# Nanobody design against a UrcA family protein

Target, a UrcA family protein from Burkholderiales (possibly a single domain): MTSSLPAAASCLILLGLGACASEPPAPSVGMGVMVKLAQPSVDPTAIATLVSDTTARPARYVSATSAAWHAVTVACRGPADCELALRRLREDTTHFEAVQRDERKRIVSP

Starting nanobody, numbered sequentially along the chain: EVQLVESGGGLVQAGGSLRLSCVASGIISDDLFMAWYRQPPGNERDWVATIDRVTLTYADSVKGRFTVSRDNAKNTLYLQMNSLEPEDTATYYCWDVDRDIWGQGTLVTVSS

Co-folded model of the target and the binder:
């Protein structure tokens, strides 16, 4: 199922190879999320794997915030990308019973 | 300042193998959160694999064929790519997520 979209061929025709080599902007925004799993788990690897699979993005397990909730960081590039990642998590009701974006403000350390 | 340099790319026939390296010029942190991405010609960068402390995760398209590992003494992240397919042709990048630093990439071309 790899028939490419015509857009890839169009890019090569219109821009040439050199233009496609420009360095894309690097994202700087990570997104904290809190997830409640449909199948309870306490295994950080399993939880990070589920989040990464669902979002197609790197994910890092942070901590259990309660018996049922887990904090995870998702590496996403900017507000629109992070909203897409969050939507994918919320739509994946097979693996996630609940998903909240973690927007808690932190008290500045001394 | 940390800088990342990828290497090991090249031309390989379908079914072949390559190992990519990502060497960090600075100390890799204990909270390692790094990823491999790839950018096929004319397309956007796609996530390939993640390494964090002890967790390794892979995109479905590479699962079972690609393996990430690290050598902390050498500040080096590796991507072992086996059973390569023409669809794996891309520039491969490593990304230090916490520092938001990318390498310059290494080109992998898989011929059919």
């Amino acid at each position: 199922m790899t028939s490419s979209l015509p857009a890839a061929a169009s890019c090569l025709i219109l821009l040439g190879l050199g233009a496609c080599a420009s360095e894309p902007p690097a994202p700087s925004v990570g997104m904290g999320v809190m997830v409640k799993l449909a199948q309870p788990s306490v295994d950080p690897t399993a939880i990070a794997t589920l989040v990464s699979d669902t979002t197609a993005r790197p994910a890092r397990y942070v901590s259990a915030t309660s018996a049922a909730w887990h904090a995870v960081t998702v590496a996403c590039r900017g507000p629109a990308d992070c909203e897409l990642a969050l939507r994918r998590l919320r739509e994946d009701t097979t693996h996630f019973e609940a998903v909240q974006r973690d927007e808690r403000k932190r008290i500045v350390s001394p | 300042e940390v800088q990342l340099v990828e290497s090991g790319g090249g031309l390989v026939q379908a079914g072949g193998s390559l190992r990519l390296s990502c060497v960090a010029s600075g100390i890799i942190s204990d909270d390692l959160f790094m990823a491999w991405y790839r950018q096929p010609p004319g397309n956007e960068r796609d996530w390939v694999a993640t390494i964090d402390r002890v967790t390794l995760t892979y995109a479905d398209s590479v699962k079972g064929r690609f393996t990430v590992s690290r050598d902390n003494a050498k500040n080096t992240l590796y991507l072992q790519m086996n059973s390569l397919e023409p669809e794996d042709t891309a520039t491969y990048y490593c990304w230090d997520v916490d520092r938001d630093i990318w390498g310059q990439g290494t080109l992998v071309t898989v011929s059919s």

All structures and binding outcomes here are predictions from computer models, not measurements.

## Step 1: p.Asp98Trp

Q: How does the p.Asp98Trp variant stack up against the starting design on predicted binding?

A: Behind it. Asp98, in the binder's CDR3 loop, forms a salt bridge with target Arg60. Tryptophan replaces that charge with a bulky ring system, and the model finds no reliable way to place the binder. The ring may be too large for this spot, and the starting design stays.

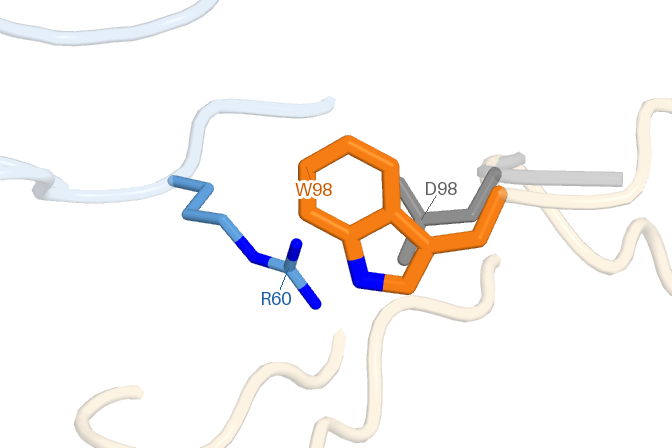
p.Asp98Trp laid onto the earlier pose, with the old side chain gray, the new one orange and target Arg60 blue. Only one of the repeated predictions is pictured each time, with dashes for its possible hydrogen bonds; the discussion ignores those that don't recur across predictions.

## Step 2: p.Asp98Asn

Q: Is the p.Asp98Asn variant predicted to bind more tightly than the starting design?

A: Yes, more tightly. Asparagine keeps aspartate's shape without its charge and only grazes target Arg60. Binder Asp31 gains a salt bridge to that arginine, while binder Asp52 loses its own, and the backbone hydrogen bonds from Asp31 and Leu32 disappear.

These contacts do not readily explain the gain, but together with step 1 it suggests that size matters more than charge here. Asn98 is carried forward.

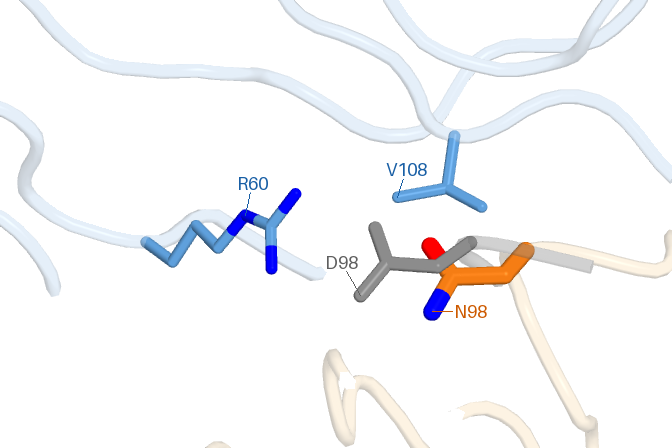
p.Asp98Asn with target Arg60 and Val108.

## Step 3: p.Asp52Trp

Q: What happens to predicted binding when the binder carries p.Asp52Trp?

A: It deteriorates sharply. Asp52, in CDR2, rests against target Arg60, and with tryptophan there no convincing complex emerges. A small acid probably suits the arginine's surroundings better than a large neutral ring. Asp52 stays.

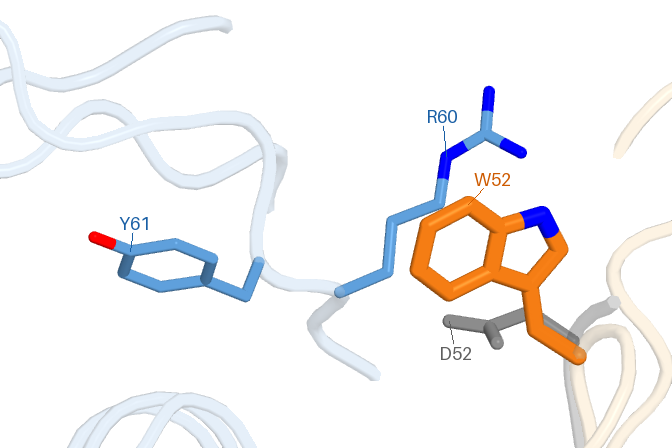
p.Asp52Trp laid onto the earlier pose, with target Arg60 and Tyr61.

## Step 4: p.Ala35Met

Q: Following p.Ala35Met, how does the binder compare with the best design so far?

A: It is predicted to bind far worse. The methyl group of Ala35, in CDR1, lies against target Pro58. Methionine is also hydrophobic but much longer, and the model cannot settle on a binding arrangement, which suggests there is little spare room. Ala35 stays.

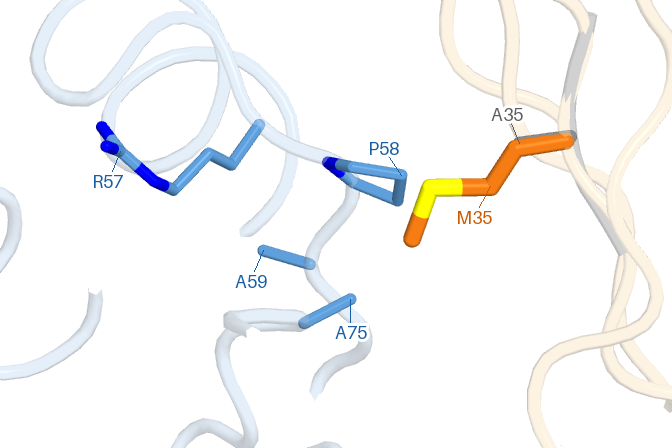
p.Ala35Met laid onto the earlier pose, with target Arg57, Pro58, Ala59 and Ala75.

## Step 5: p.Ala35Ile

Q: Does p.Ala35Ile weaken predicted binding?

A: Yes, greatly. Where alanine fits against target Pro58, isoleucine leaves the binder without a dependable placement. Since both a flexible and a branched replacement do poorly, added volume is the likely problem. Ala35 is retained.

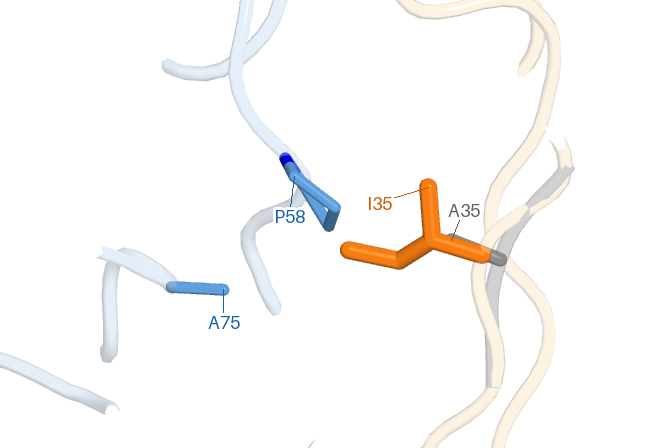
p.Ala35Ile laid onto the earlier pose, with target Pro58 and Ala75.

## Step 6: p.Trp95Phe

Q: Where does p.Trp95Phe stand against the best design so far on predicted binding?

A: Far behind it. Trp95, in CDR3, spans target Val29, Pro58, Ala75 and Arg77. Phenylalanine keeps the aromatic character, yet the modelled complex becomes uncertain. Its single ring probably cannot cover the same surface, so Trp95 stays.

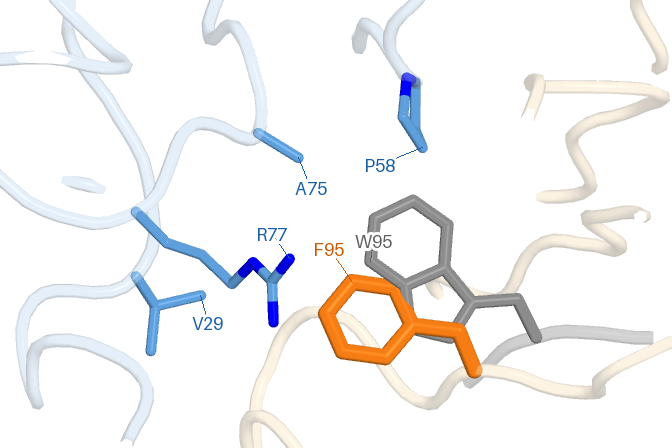
p.Trp95Phe with target Val29, Pro58, Ala75 and Arg77.

## Step 7: p.Asp100Glu

Q: Is the p.Asp100Glu variant expected to bind more tightly than the best design so far?

A: No, far less tightly. Asp100, in CDR3, touches target Val29 and forms a salt bridge with target Arg77. Glutamate has the same charge, but yields no trustworthy complex. Its extra methylene may push the carboxylate out of position. Asp100 remains.

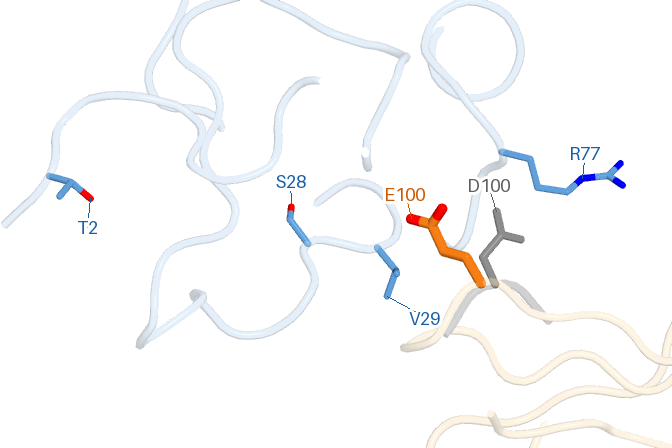
p.Asp100Glu with target Thr2, Ser28, Val29 and Arg77.

## Step 8: p.Thr50Ile

Q: What does p.Thr50Ile do to binding in the model?

A: Binding deteriorates markedly. Thr50, in CDR2, is another neighbour of target Pro58. Isoleucine keeps the branching but trades the hydroxyl for a larger hydrocarbon group, and the binder's placement becomes unreliable. Either crowding or the missing hydroxyl could be responsible. Thr50 stays.

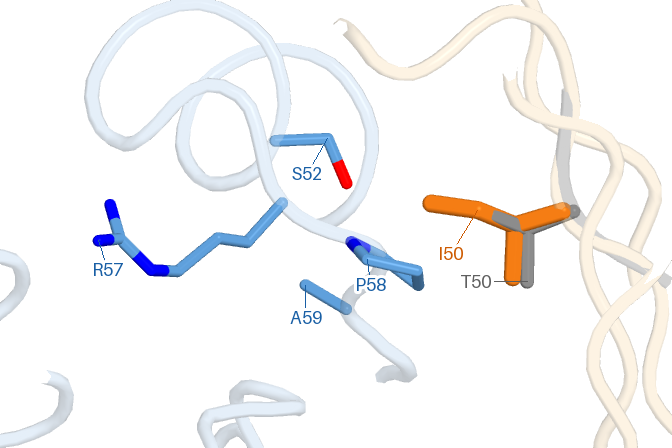
p.Thr50Ile laid onto the earlier pose, with target Ser52, Arg57, Pro58 and Ala59.

## Step 9: p.Asp52Tyr

Q: After p.Asp52Tyr, how does the binder compare with the best design so far?

A: Its predicted binding is much worse. Aspartate sits against target Arg60, whereas tyrosine, like tryptophan, gives no credible arrangement. Aromatic rings can stack on arginine, but this position seems to lack the room or geometry. Both swaps also remove the charge, so its role cannot be separated from size. Asp52 is kept.

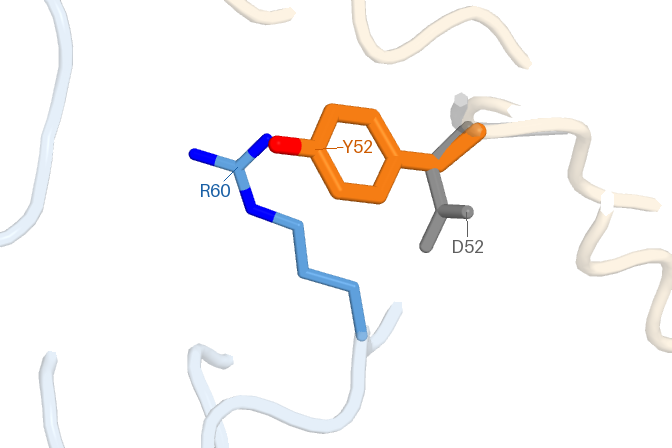
p.Asp52Tyr laid onto the earlier pose, with target Arg60.

## Step 10: p.Asp31Lys

Q: Is p.Asp31Lys expected to weaken binding?

A: Yes, it is. Asp31, in CDR1, has formed a salt bridge with target Arg60 since step 2. Lysine reverses the charge and makes no lasting contact, and binder Trp102 also loses touch with target Arg77. Losing the attraction to Arg60 is the likeliest cause. Asp31 stays.

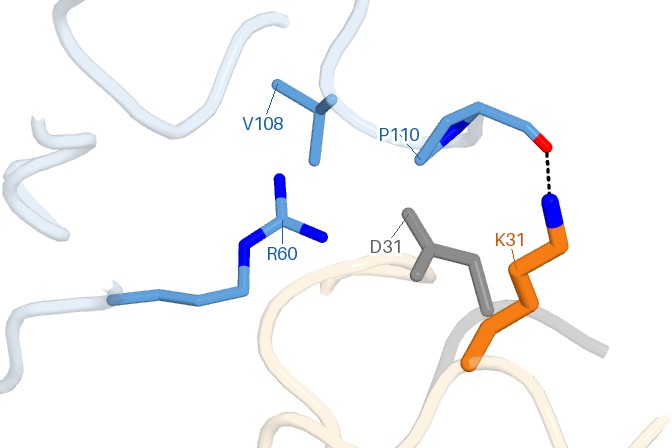
p.Asp31Lys with target Arg60, Val108 and Pro110.

## Step 11: p.Ser29Met

Q: How does p.Ser29Met stack up against the best design so far on predicted binding?

A: Roughly level. Neither serine nor methionine at this CDR1 position makes a persistent contact, so the added hydrophobic surface apparently goes unused. Binder Trp102 again leaves target Arg77, with no evident cost. The swap is not carried forward.

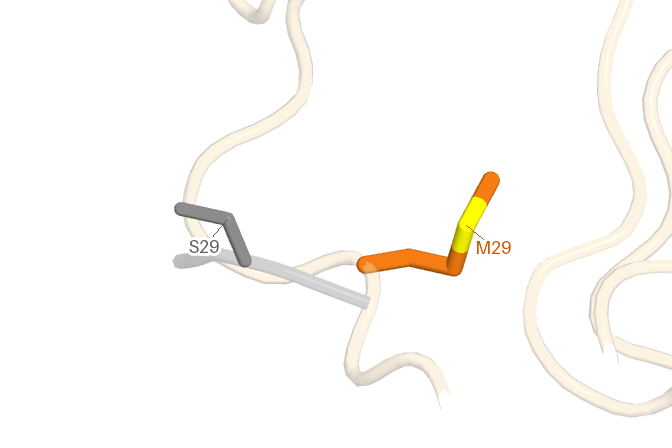
p.Ser29Met, with the old binder laid onto the new pose and no target residue near enough to draw.

## Step 12: p.Val97Ile

Q: Does the model have the p.Val97Ile variant binding more tightly than the best design so far?

A: Yes, more tightly. Val97, in CDR3, touches only target Ala75. Isoleucine, one methylene larger, also reaches target Val29 and Pro58. Fuller coverage of this nonpolar patch probably explains the gain, which comes even though binder Trp102 loses contact with target Arg77. Ile97 joins Asn98 in the best design so far.

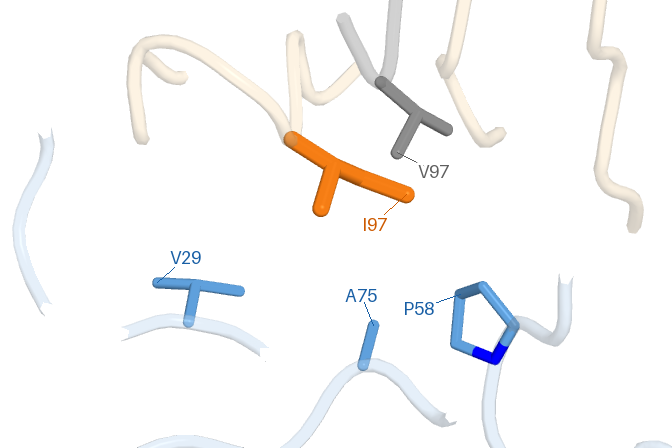
p.Val97Ile with target Val29, Pro58 and Ala75.

## Step 13: p.Phe33Met

Q: What happens to predicted binding with p.Phe33Met?

A: It falls steeply. Phe33, in CDR1, lies along target Pro58, Ala59 and Arg60. With methionine, the model reaches no firm picture of the complex. A flexible chain probably cannot replace the broad, flat face that the ring offers this stretch. Phe33 stays.

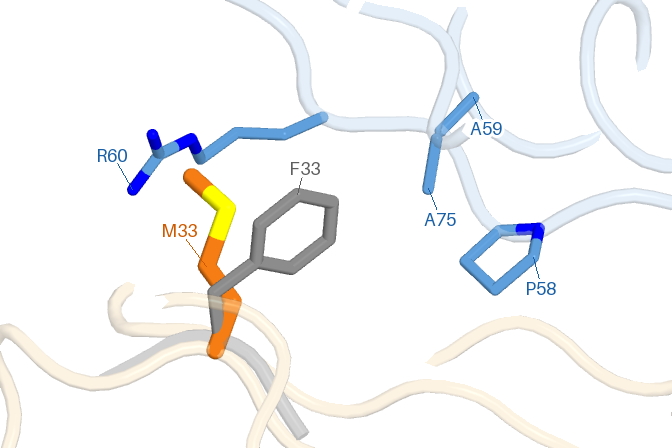
p.Phe33Met laid onto the earlier pose, with target Pro58, Ala59, Arg60 and Ala75.

## Step 14: p.Phe33Leu

Q: Following p.Phe33Leu, how does the binder compare with the best design so far?

A: It is expected to bind far worse. Leucine replaces the ring that covers target Pro58, Ala59 and Arg60, and again no reliable complex forms in the model. Taken with methionine, this suggests that hydrophobicity is not enough and the aromatic shape matters. Phe33 is retained.

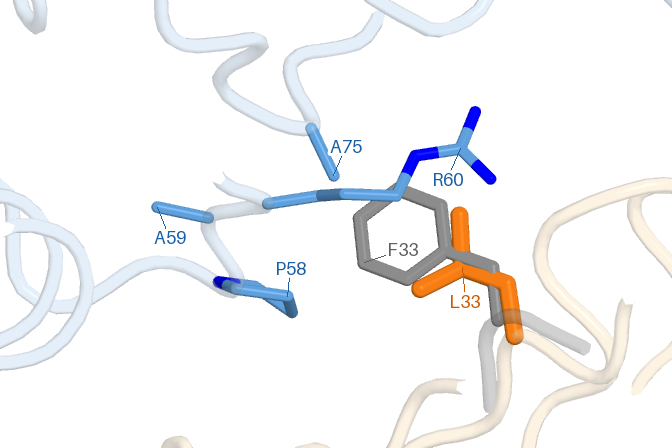
p.Phe33Leu laid onto the earlier pose, with target Pro58, Ala59, Arg60 and Ala75.

## Step 15: p.Asp31Trp

Q: Does p.Asp31Trp weaken binding in the model?

A: Yes, severely. The salt bridge from Asp31 to target Arg60 is removed, and the binder's position becomes doubtful. Both lysine and tryptophan give up the acid, and tryptophan's rigid bulk may add a further penalty. Asp31 remains.

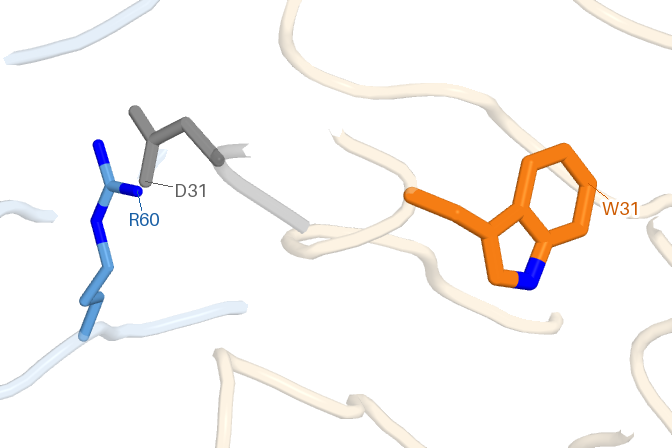
p.Asp31Trp laid onto the earlier pose, with target Arg60.

## Step 16: p.Trp95Val

Q: How does p.Trp95Val measure up to the best design so far on predicted binding?

A: It falls far behind. Tryptophan contacts target Val29, Pro58, Ala75 and Arg77, while valine holds on to none of them. Binder Arg45 also ends up near target Arg77, bringing positive charges together. As with phenylalanine, a smaller side chain appears unable to fill the site. Trp95 stays.

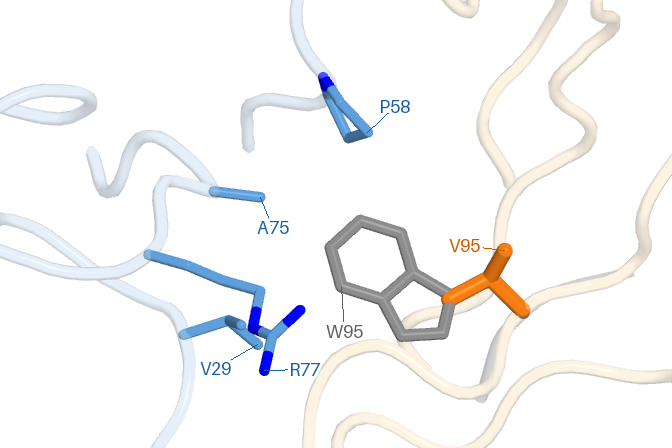
p.Trp95Val with target Val29, Pro58, Ala75 and Arg77.

## Step 17: p.Val54Glu

Q: Is the p.Val54Glu variant predicted to bind more tightly than the best design so far?

A: Yes, more tightly. Val54, in CDR2, only brushes target Thr45, and glutamate makes no stable contact. Elsewhere, binder Leu32 regains its backbone hydrogen bond to target Arg60, and binder Asp52 regains its salt bridge to it. Less favorably, binder Arg53 comes near that same positive charge, and binder Trp95 loses contact with target Pro58.

The benefit therefore looks indirect, perhaps a resettling of the loops around Arg60. Glu54 is carried forward with Ile97 and Asn98.

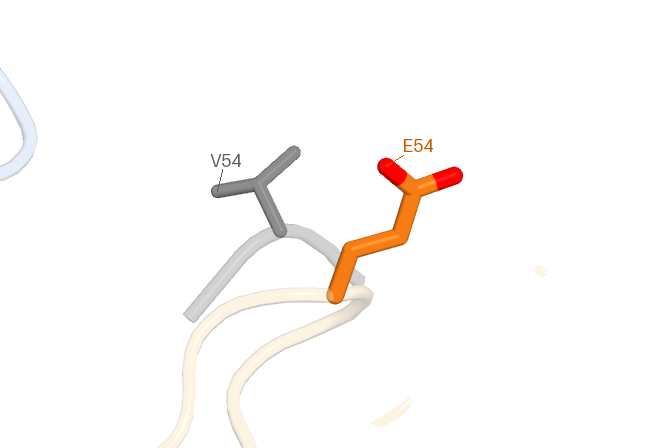
p.Val54Glu, with the old binder laid onto the new pose and no target residue near enough to draw.

## Step 18: p.Leu32Val

Q: What happens to binding when the binder carries p.Leu32Val?

A: It is predicted to improve. Leucine and valine at this CDR1 position make the same backbone hydrogen bond to target Arg60, so the contacts do not explain the gain. The shorter, beta-branched side chain might help steady the loop. Val32 is added to the best design so far.

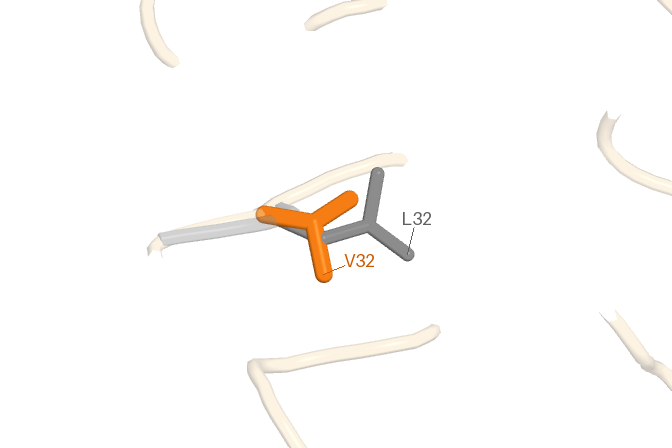
p.Leu32Val, with no target residue near enough to draw.

## Step 19: p.Ile97Thr

Q: Following p.Ile97Thr, how does the binder compare with the best design so far?

A: It is predicted to bind worse. Ile97 at this point touches target Pro58 and Ala75, while threonine keeps only Ala75. Binder Ala35 and Trp95 pick up contact with Pro58, and binder Phe33 with Ala75, but this does not make up the difference. As in step 12, the larger hydrophobic side chain seems to suit this patch best. Ile97 stays.

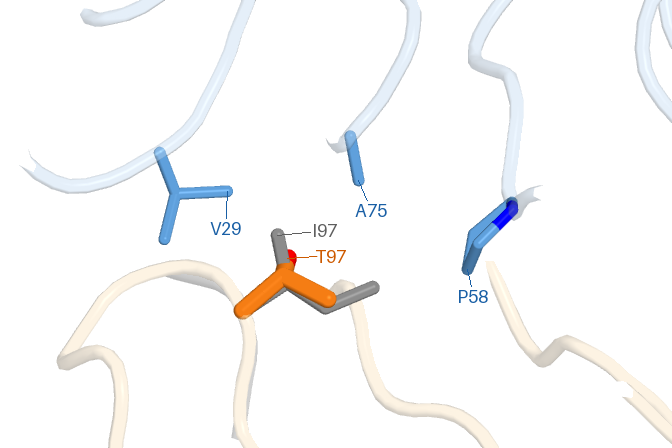
p.Ile97Thr with target Val29, Pro58 and Ala75.

## The resulting design

The best design overall carries p.Leu32Val/p.Val54Glu/p.Val97Ile/p.Asp98Asn. It is predicted to bind far better than the starting nanobody, and its interface is modelled with confidence.

Final sequence: EVQLVESGGGLVQAGGSLRLSCVASGIISDDVFMAWYRQPPGNERDWVATIDRETLTYADSVKGRFTVSRDNAKNTLYLQMNSLEPEDTATYYCWDINRDIWGQGTLVTVSS

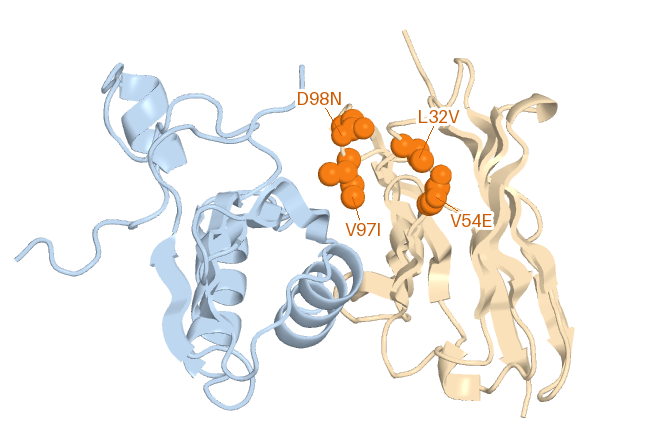
The whole final complex, with the target pale blue, the binder pale orange and the side chains that differ from the start as orange spheres.

## What this target wants from a binder

The predictions favor close-fitting cover for target Pro58 and nearby Val29 and Ala75. On the binder, that means an aromatic ring at Phe33, the full bulk of Trp95, and isoleucine at 97 in preference to valine or threonine. Positions 35 and 50 do best staying small, as alanine and threonine.

They also favor short acids facing the target's arginines. Binder Asp31 and Asp52 pair with Arg60, supported by a backbone hydrogen bond from Val32, and binder Asp100 pairs with Arg77. Not every salt bridge is needed, since neutral Asn98 outperforms aspartate. Val32 and Glu54 are favored too, apparently for indirect reasons.

Other binder residues complete the modelled interface, although no swap tests them. Tyr37 touches target Pro58, Trp47 covers target Ser52, Ala56, Arg57 and Pro58, and Trp102 meets target Arg77. Binder Thr57 rests on target Thr49, and binder Lys63 forms a salt bridge with target Asp53.

The predictions argue against large aromatics at binder positions 31, 52 and 98, a positive charge at 31, extra bulk at 35 or 50, a longer acid at 100, and smaller replacements for Phe33 or Trp95.